An isoleucine, flanked by valine and glycine in a short hydrophobic loop, marked the binding site on the target, a Cupin 2 conserved barrel domain-containing protein from Pseudomonas. All structures and binding effects described here were predicted, and none were measured.

Target sequence: MKAIPIQAVLDGIPKPHPFAPACAELQPVAPFQPGPATVQLGHLDGEGPWQRHPEGDALLQVLEGEMEISLLAVIGLVREPLPAGSLYVVPRGLWYRLEAKAASILAVLPEKGESERSAYPLRVERSA

Starting sequence of the 89-residue minibinder: DPDEPARILKAILSSDQFTTLVRMLTEMNMNGDLALLKKVKKFKKELRKLISDLSGKKQKAVMDAVDQALKNYYAEAEANGVDMPILRQ

Co-folded model of the target and the binder:
Amino acid sequence: MKAIPIQAVLDGIPKPHPFAPACAELQPVAPFQPGPATVQLGHLDGEGPWQRHPEGDALLQVLEGEMEISLLAVIGLVREPLPAGSLYVVPRGLWYRLEAKAASILAVLPEKGESERSAYPLRVERSA
Amino acid sequence: DPDEPARILKAILSSDQFTTLVRMLTEMNMNGDLALLKKVKKFKKELRKLISDLSGKKQKAVMDAVDQALKNYYAEAEANGVDMPILRQ
């Protein structure tokens, strides 16, 4: 799970011929299954809450600034930088937290989600 | 360091392999699907091959972290009143 550097990926995709009537074929870059979801825009300065979406993947795109994502994989904590112009797919059910110094974000977030402000949500248990 | 196994796995596995592992373990913790246990056991066999060049200490740390994720699944299942003896090891 690494941030996808959008411009670097685009640079490697052939541009459409100037005289072709349609754009080039779109290239898949990550699996993404959000379920019912909304597209959201926002700003982040500082640390967000821990979040997870049990029923779908989340997509995050950094428009301006830079972020770091912390992920509580079941096997331990992982951190990944999210520079400006990158996108990231958070697998469903995975706890994540964003941290930024004045970043702008586009997100596709599943409608159902959980949030937690504690420092470490591994003790958050499922309700019966 | 409780997070070292995750860093080792992220460094050794391809991005696709690491994502697959994390998704499988997370699905087990969310849904309790016993069909996923077979997939995890198969992945553990392949994982042992991929880490065979690491020190024995690091190999053990990696495998213990995966096995601990399975035990956390058992603990969540029990806390929610599900008895899953086939997953207790």

In the starting model, binder A6, L9 and F18 surrounded this isoleucine, I75, while binder L25 and A69 met target V74. Binder K10, R23, E27 and E76 formed salt bridges with target E80, D57, R92 and R126, respectively. Each mutant was made from the best binder so far, termed the reference, and compared with it. Substitutions were carried forward only where stated.

## Mutant 1

For binding to the target, L9A, T19I and L25K together were predicted to be detrimental. No reliable complex was obtained. The original side chains had contacted target I75, M1 and V74, respectively, so shortening one leucine and replacing the other with a charged residue may have spoiled the packing around the hydrophobic loop.

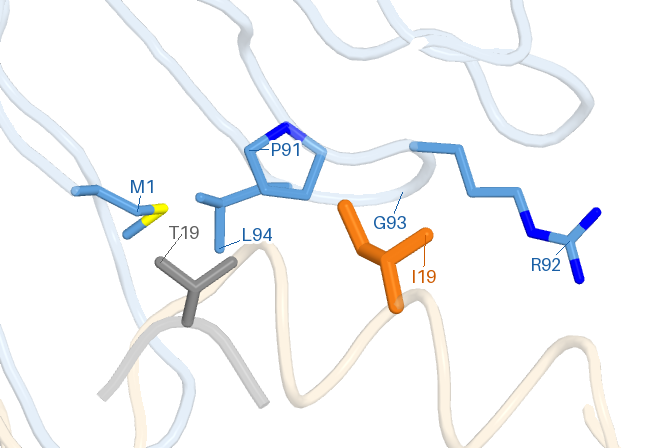
T19I overlaid on the reference pose, with the old side chain in gray, the new one in orange and target M1 and P91 to L94 in blue. The close-ups each come from a single predicted structure, whose polar contacts are dashed; a bond that most other predictions lack is treated as absent in the text.

## Mutant 2

In the S15Y/N29D mutant, the binder's predicted hold on the target was far stronger. Binder Y15 packed against target M1 and K2, and binder D29 against target V74, where the original residues had made only glancing contact. The binder also shifted, gaining a main-chain hydrogen bond between its A6 and target I75. The two contributions could not be separated, and both substitutions entered the new reference.

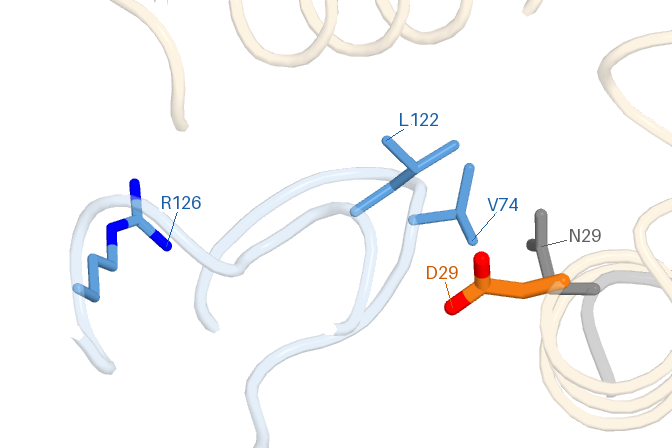
N29D with target V74, L122 and R126.

## Mutant 3

Y15W and Y73V left the modelled hold much looser than that of the reference. The binder could not be placed with confidence. Valine probably lacked the reach of binder Y73, which had spanned target V74 and L122, and tryptophan may have fitted poorly at the target's N terminus.

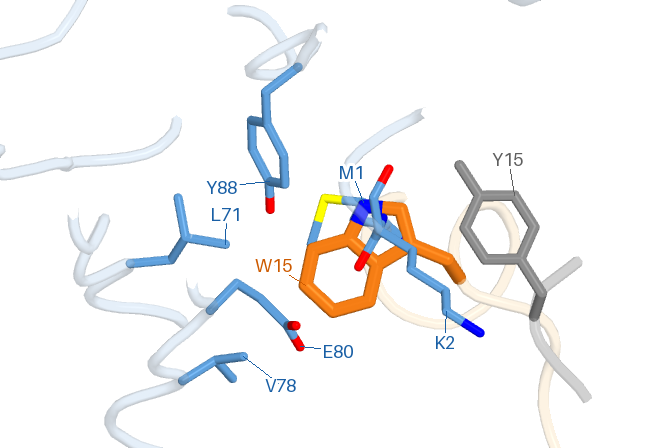
Y15W overlaid on the reference pose, near target M1, K2, V78 and E80.

## Mutant 4

After A6I and N80F, predicted affinity was about level with the reference. Binder I6 extended its packing to target L77 and V78, but its main-chain bond to target I75 disappeared, as did the contacts of binder D3 with target L77. Added hydrophobic contact may have offset the lost hydrogen bonds. Binder F80 only grazed target L122.

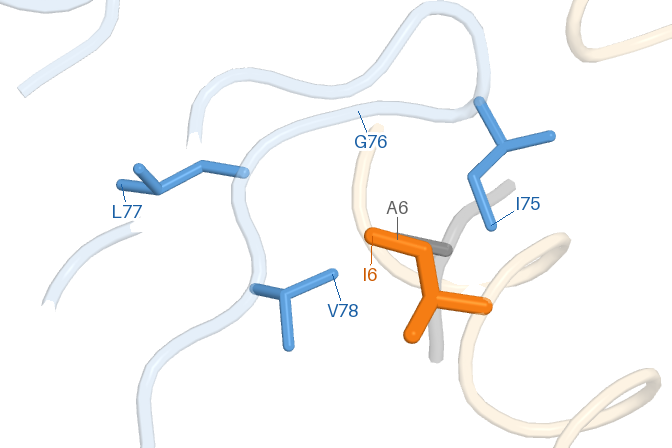
A6I with target I75 to V78.

## Mutant 5

Following P5Q, A69R and N80W, the binder was expected to bind much less tightly. No dependable pose emerged. Of the original residues, only A69 had packed against the target, at I75, making a long, charged arginine there a plausible cause.

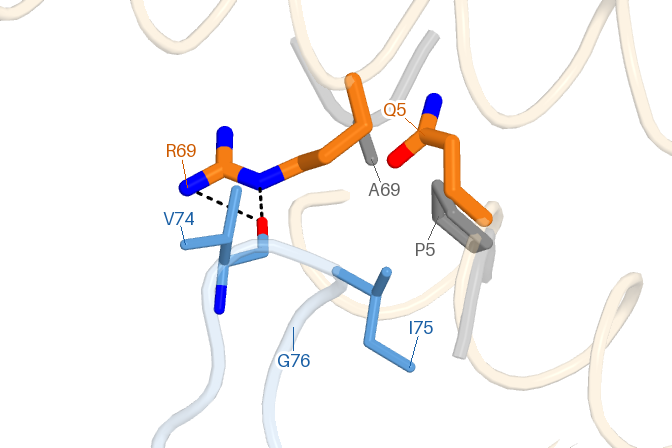
A69R and P5Q with target V74, I75 and G76.

## Mutant 6

With L25F and Y73Q, the modelled binder held the target far more loosely than the reference did. Its placement was uncertain. Both original residues had touched target V74, and a rigid ring at one position with a polar amide at the other presumably matched that valine poorly.

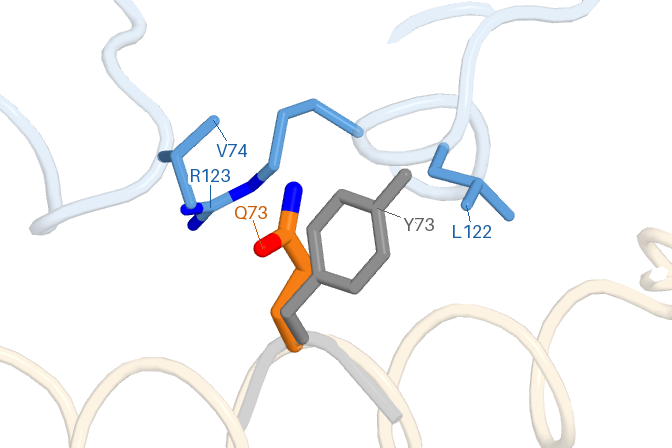
Y73Q overlaid on the reference pose, near target V74, L122 and R123.

## Mutant 7

The combination of M30R and A77M was computed to be roughly neutral for binding. Binder R30 gave up the methionine's packing against target P54, R92 and G93 and brought a positive charge close to that arginine. New contacts, including one between binder M77 and target R123, may have compensated.

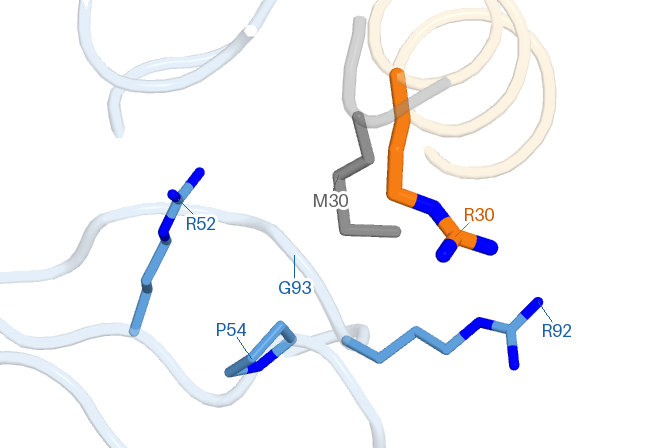
M30R with target R52, P54, R92 and G93.

## Mutant 8

In the A6W/A77M mutant, the predicted hold was far weaker. Binder W6 hydrogen-bonded to the backbone of target L77 instead of I75, the pose shifted, and binder D3 and L9 lost their packing on target L77 and I75. Binder M77 made no stable contact and had been tolerated in mutant 7, so the bulky indole was the likelier cause.

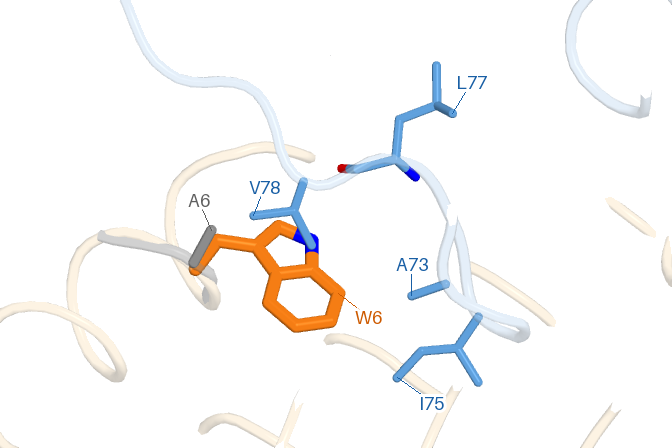
A6W near target A73, I75, L77 and V78, with the reference overlaid on the new pose.

## Mutant 9

D3L and L9Y left the computed hold much looser than that of the reference. Binder D3 had hydrogen-bonded to the backbone of target L77 and paired with target R126, neither of which a leucine side chain can do. Binder Y9 still met target I75, but binder A6 lost its packing there, perhaps crowded out by the ring.

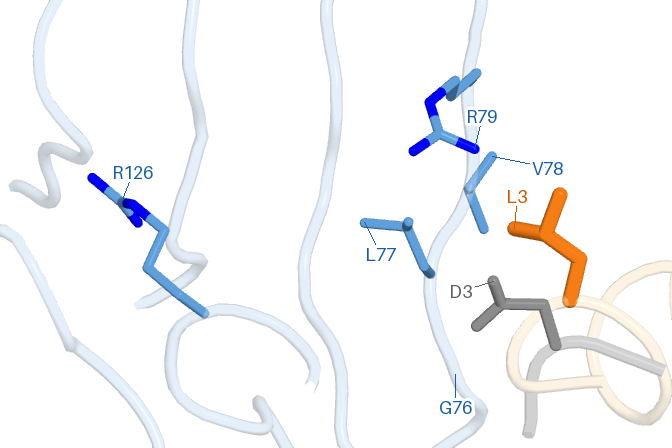
D3L with target G76 to R79 and R126.

## Mutant 10

After A69L and E76K, the binder showed a large loss in predicted affinity. Binder K76 traded a salt bridge with target R123 for one with E125, and binder L69 reached target V74 as well as I75. However, binder D3 and A6 lost their hydrogen bonds to the target backbone, suggesting that the new contacts came at the expense of helix 1.

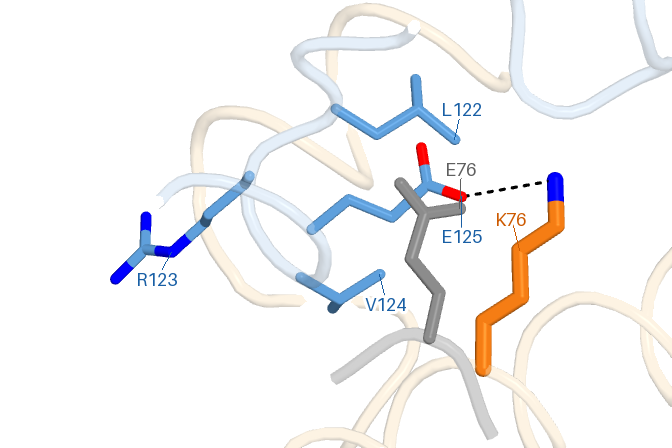
E76K with target L122 to E125.

## Mutant 11

Following T26I and M84I, binding was predicted to be much less tight. Binder I26 added target V74 to its contacts with G93 and L94, while binder position 84 stayed off the interface. The pose shifted and binder A6 lost its main-chain bond to target I75, so the larger residue at position 26 may have unseated the binder.

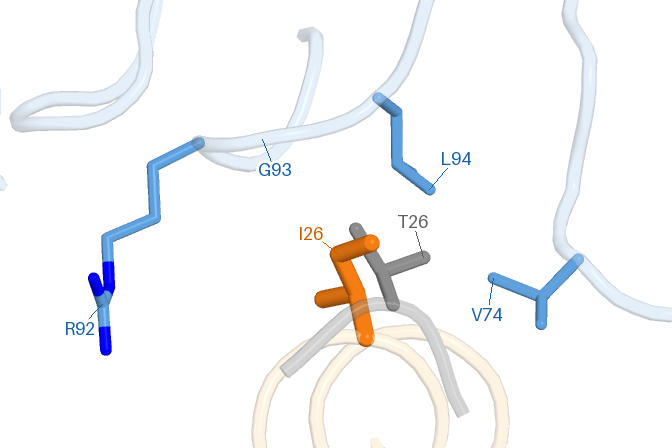
T26I with target V74, R92, G93 and L94.

## Mutant 12

With D3I and L34E, the binder was expected to hold on far more loosely than the reference. Neither new residue engaged the target consistently. Isoleucine could not reproduce the polar interactions with target L77 and R126, and glutamate was probably a poor partner for target V74, against which the leucine had rested.

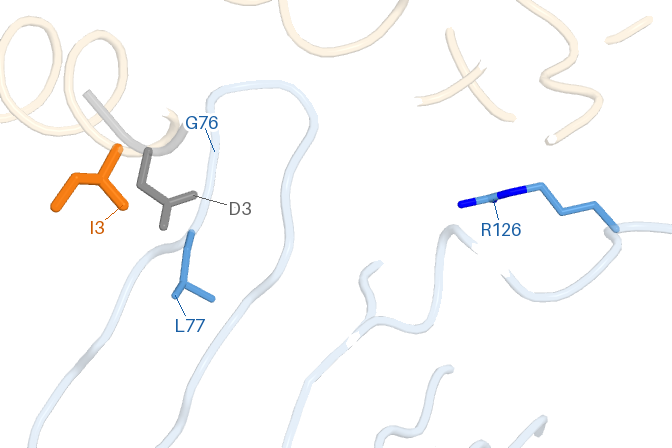
D3I with target G76, L77 and R126.

## Mutant 13

For predicted binding, L25R, E27Q and E76D together were strongly detrimental. No trustworthy complex was available to explain the loss. The substitutions introduced a charge beside target V74, neutralized the partner of target R92 and shortened that of target R123, any of which could have contributed.

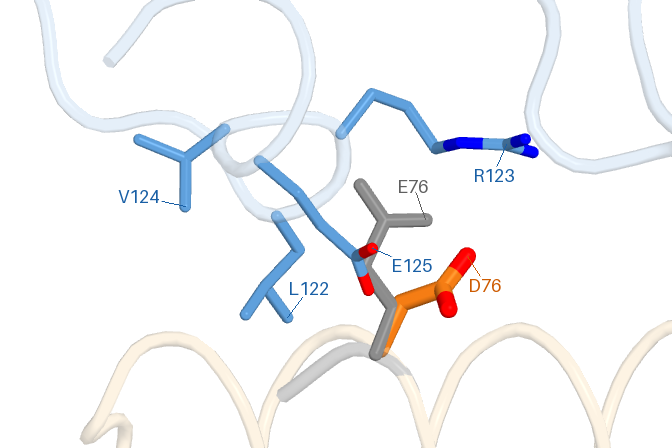
E76D overlaid on the reference pose, near target L122 to E125.

## Mutant 14

In the F18Y/E27R/A69G mutant, the modelled hold was far weaker. Binder Y18 and G69 only brushed target I75, and the charge reversal removed the salt bridge to target R92. Both packing and charge pairing thus appeared to suffer, and glycine may also have destabilized binder helix 4.

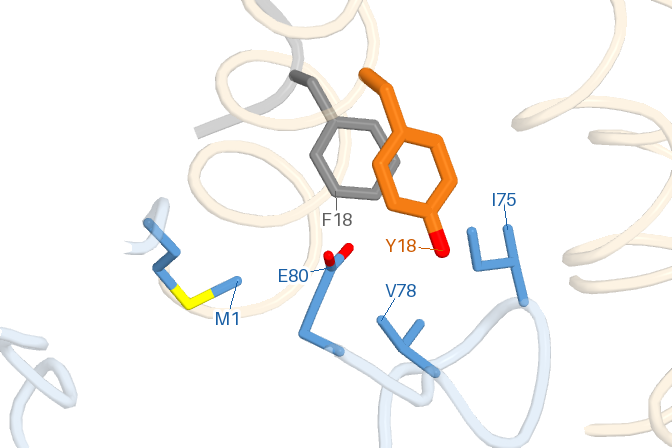
F18Y with target M1, I75, V78 and E80.

## Mutant 15

P5A and E76A left the predicted hold much looser than that of the reference. Binder position 5 remained marginal to the interface, whereas binder A76 lost the packing on target L122 and R123 and the salt bridge to the latter. The pose also moved. Loss of the glutamate was the simpler explanation, although removing proline could have altered binder helix 1.

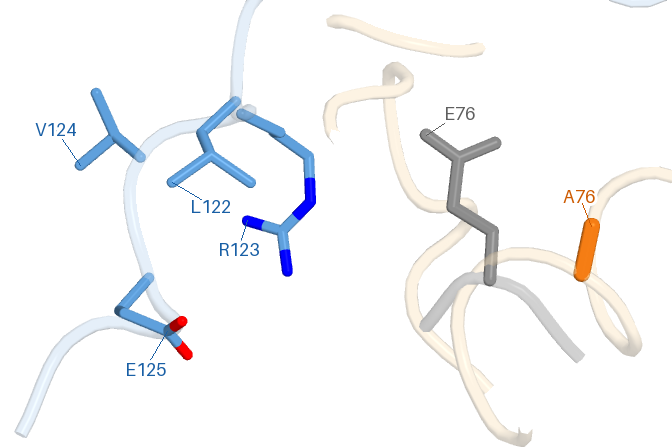
E76A with target L122 to E125.

## Mutant 16

After A6H, L34M and M84Y, computed affinity fell far below that of the reference. Like tryptophan before it, binder H6 bonded to the backbone of target L77 rather than I75, and binder D3 lost its contacts with target L77. Binder M34 no longer met target V74. A new contact between binder Y84 and target V124 evidently did not make up the difference.

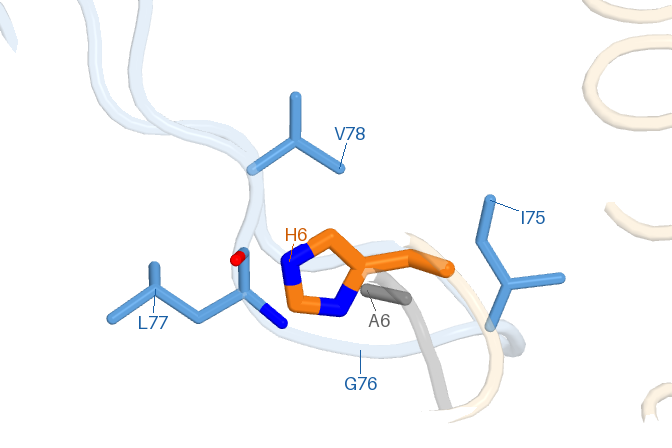
A6H with target I75 to V78.

## Mutant 17

Following D3W and E76V, the binder was predicted to bind less tightly. Binder W3 still lay against target L77 but lacked the hydrogen bond and the salt bridge to target R126, and binder V76 made no stable contact. A new salt bridge between binder D29 and target R123 may have softened the loss.

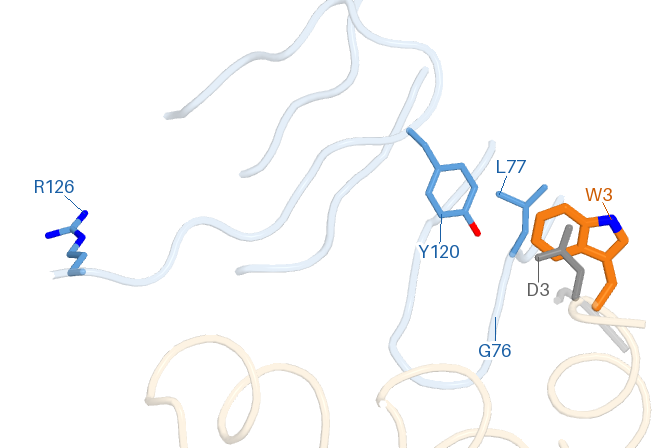
D3W with target G76, L77, Y120 and R126.

## Mutant 18

With Y15S, F18L and E27D, the modelled binder held the target more tightly than the reference did. Binder S15 hydrogen-bonded to the backbone of target M1 and K2, where tyrosine had simply packed. Binder L18 lay against target M1 rather than I75, binder V22 gained contacts with target A73 and I75, and binder D27 kept the salt bridge to target R92. The smaller side chains may together have let helix 2 sit more snugly. All three were carried into the new reference.

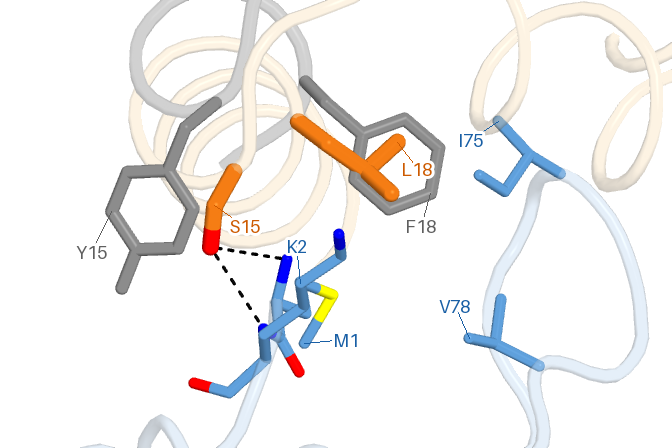
Y15S and F18L with target M1, K2, I75 and V78.

## Mutant 19

Together, the reversions L18F and D29N were predicted to be strongly detrimental to binding. In the reference, binder D29 had hydrogen-bonded to the backbone of target E125 despite their like charges, whereas N29 merely skimmed target V74. Binder F18 regained contact with target I75, but binder V22 lost its own, and binder S15 lost its bond to target K2. Either reversion could have been responsible.

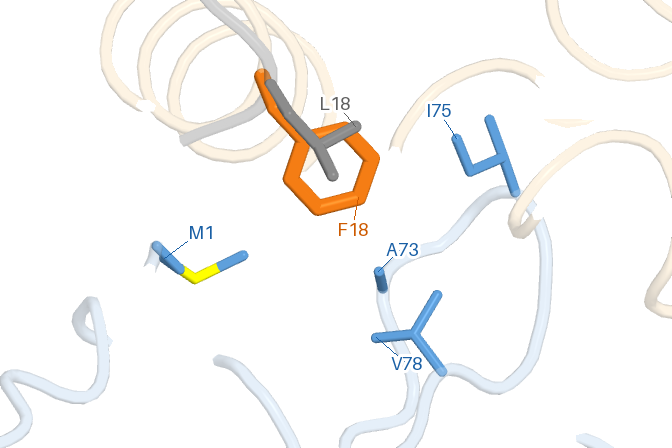
L18F with target M1, A73, I75 and V78.

## Final design

Mutant 18 was the best design, with far better predicted binding than the start and a confidently modelled interface. Because position 15 had returned to serine, it differed from the start only by F18L, E27D and N29D.

Final sequence: DPDEPARILKAILSSDQLTTLVRMLTDMDMNGDLALLKKVKKFKKELRKLISDLSGKKQKAVMDAVDQALKNYYAEAEANGVDMPILRQ

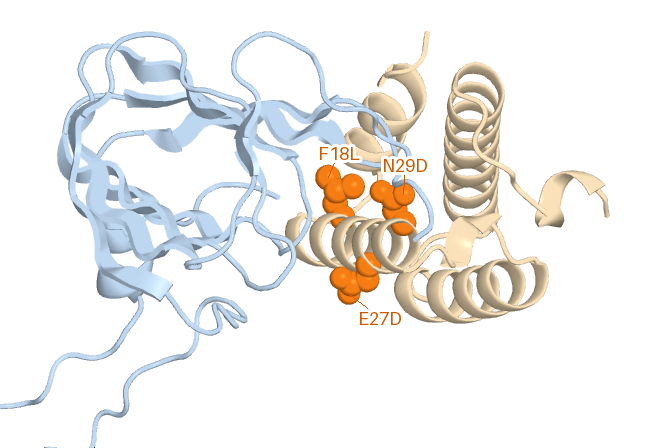
The final complex, with the target in pale blue, the binder in pale orange and side chains that differ from the start as orange spheres.

## Features favored by the predictions

Every mutant combined substitutions, so preferences at single positions remained inferences. The predictions favored a closely fitted, largely nonpolar surface around target V74 and I75, built from binder A6, L9, V22, L25, L34, A69 and Y73. At the target's N terminus, they favored binder S15 for backbone hydrogen bonding together with L18 for packing. Around this core, they favored acidic binder residues: D3 at the backbone of target L77, D27 at target R92, D29 at the backbone of target E125 and E76 at target R123. Binder K10 and R23 paired with target E80 and D57 but were never varied.

The predictions disfavored combinations that put charges at binder positions 25, 34 or 69, aromatic rings at 6, 9 or 25, or isoleucine at 26, as well as those that replaced binder D3, Y73 or E76. Extra bulk seldom improved predicted binding, and the favored design combined modest side chains with hydrogen bonds to the target backbone.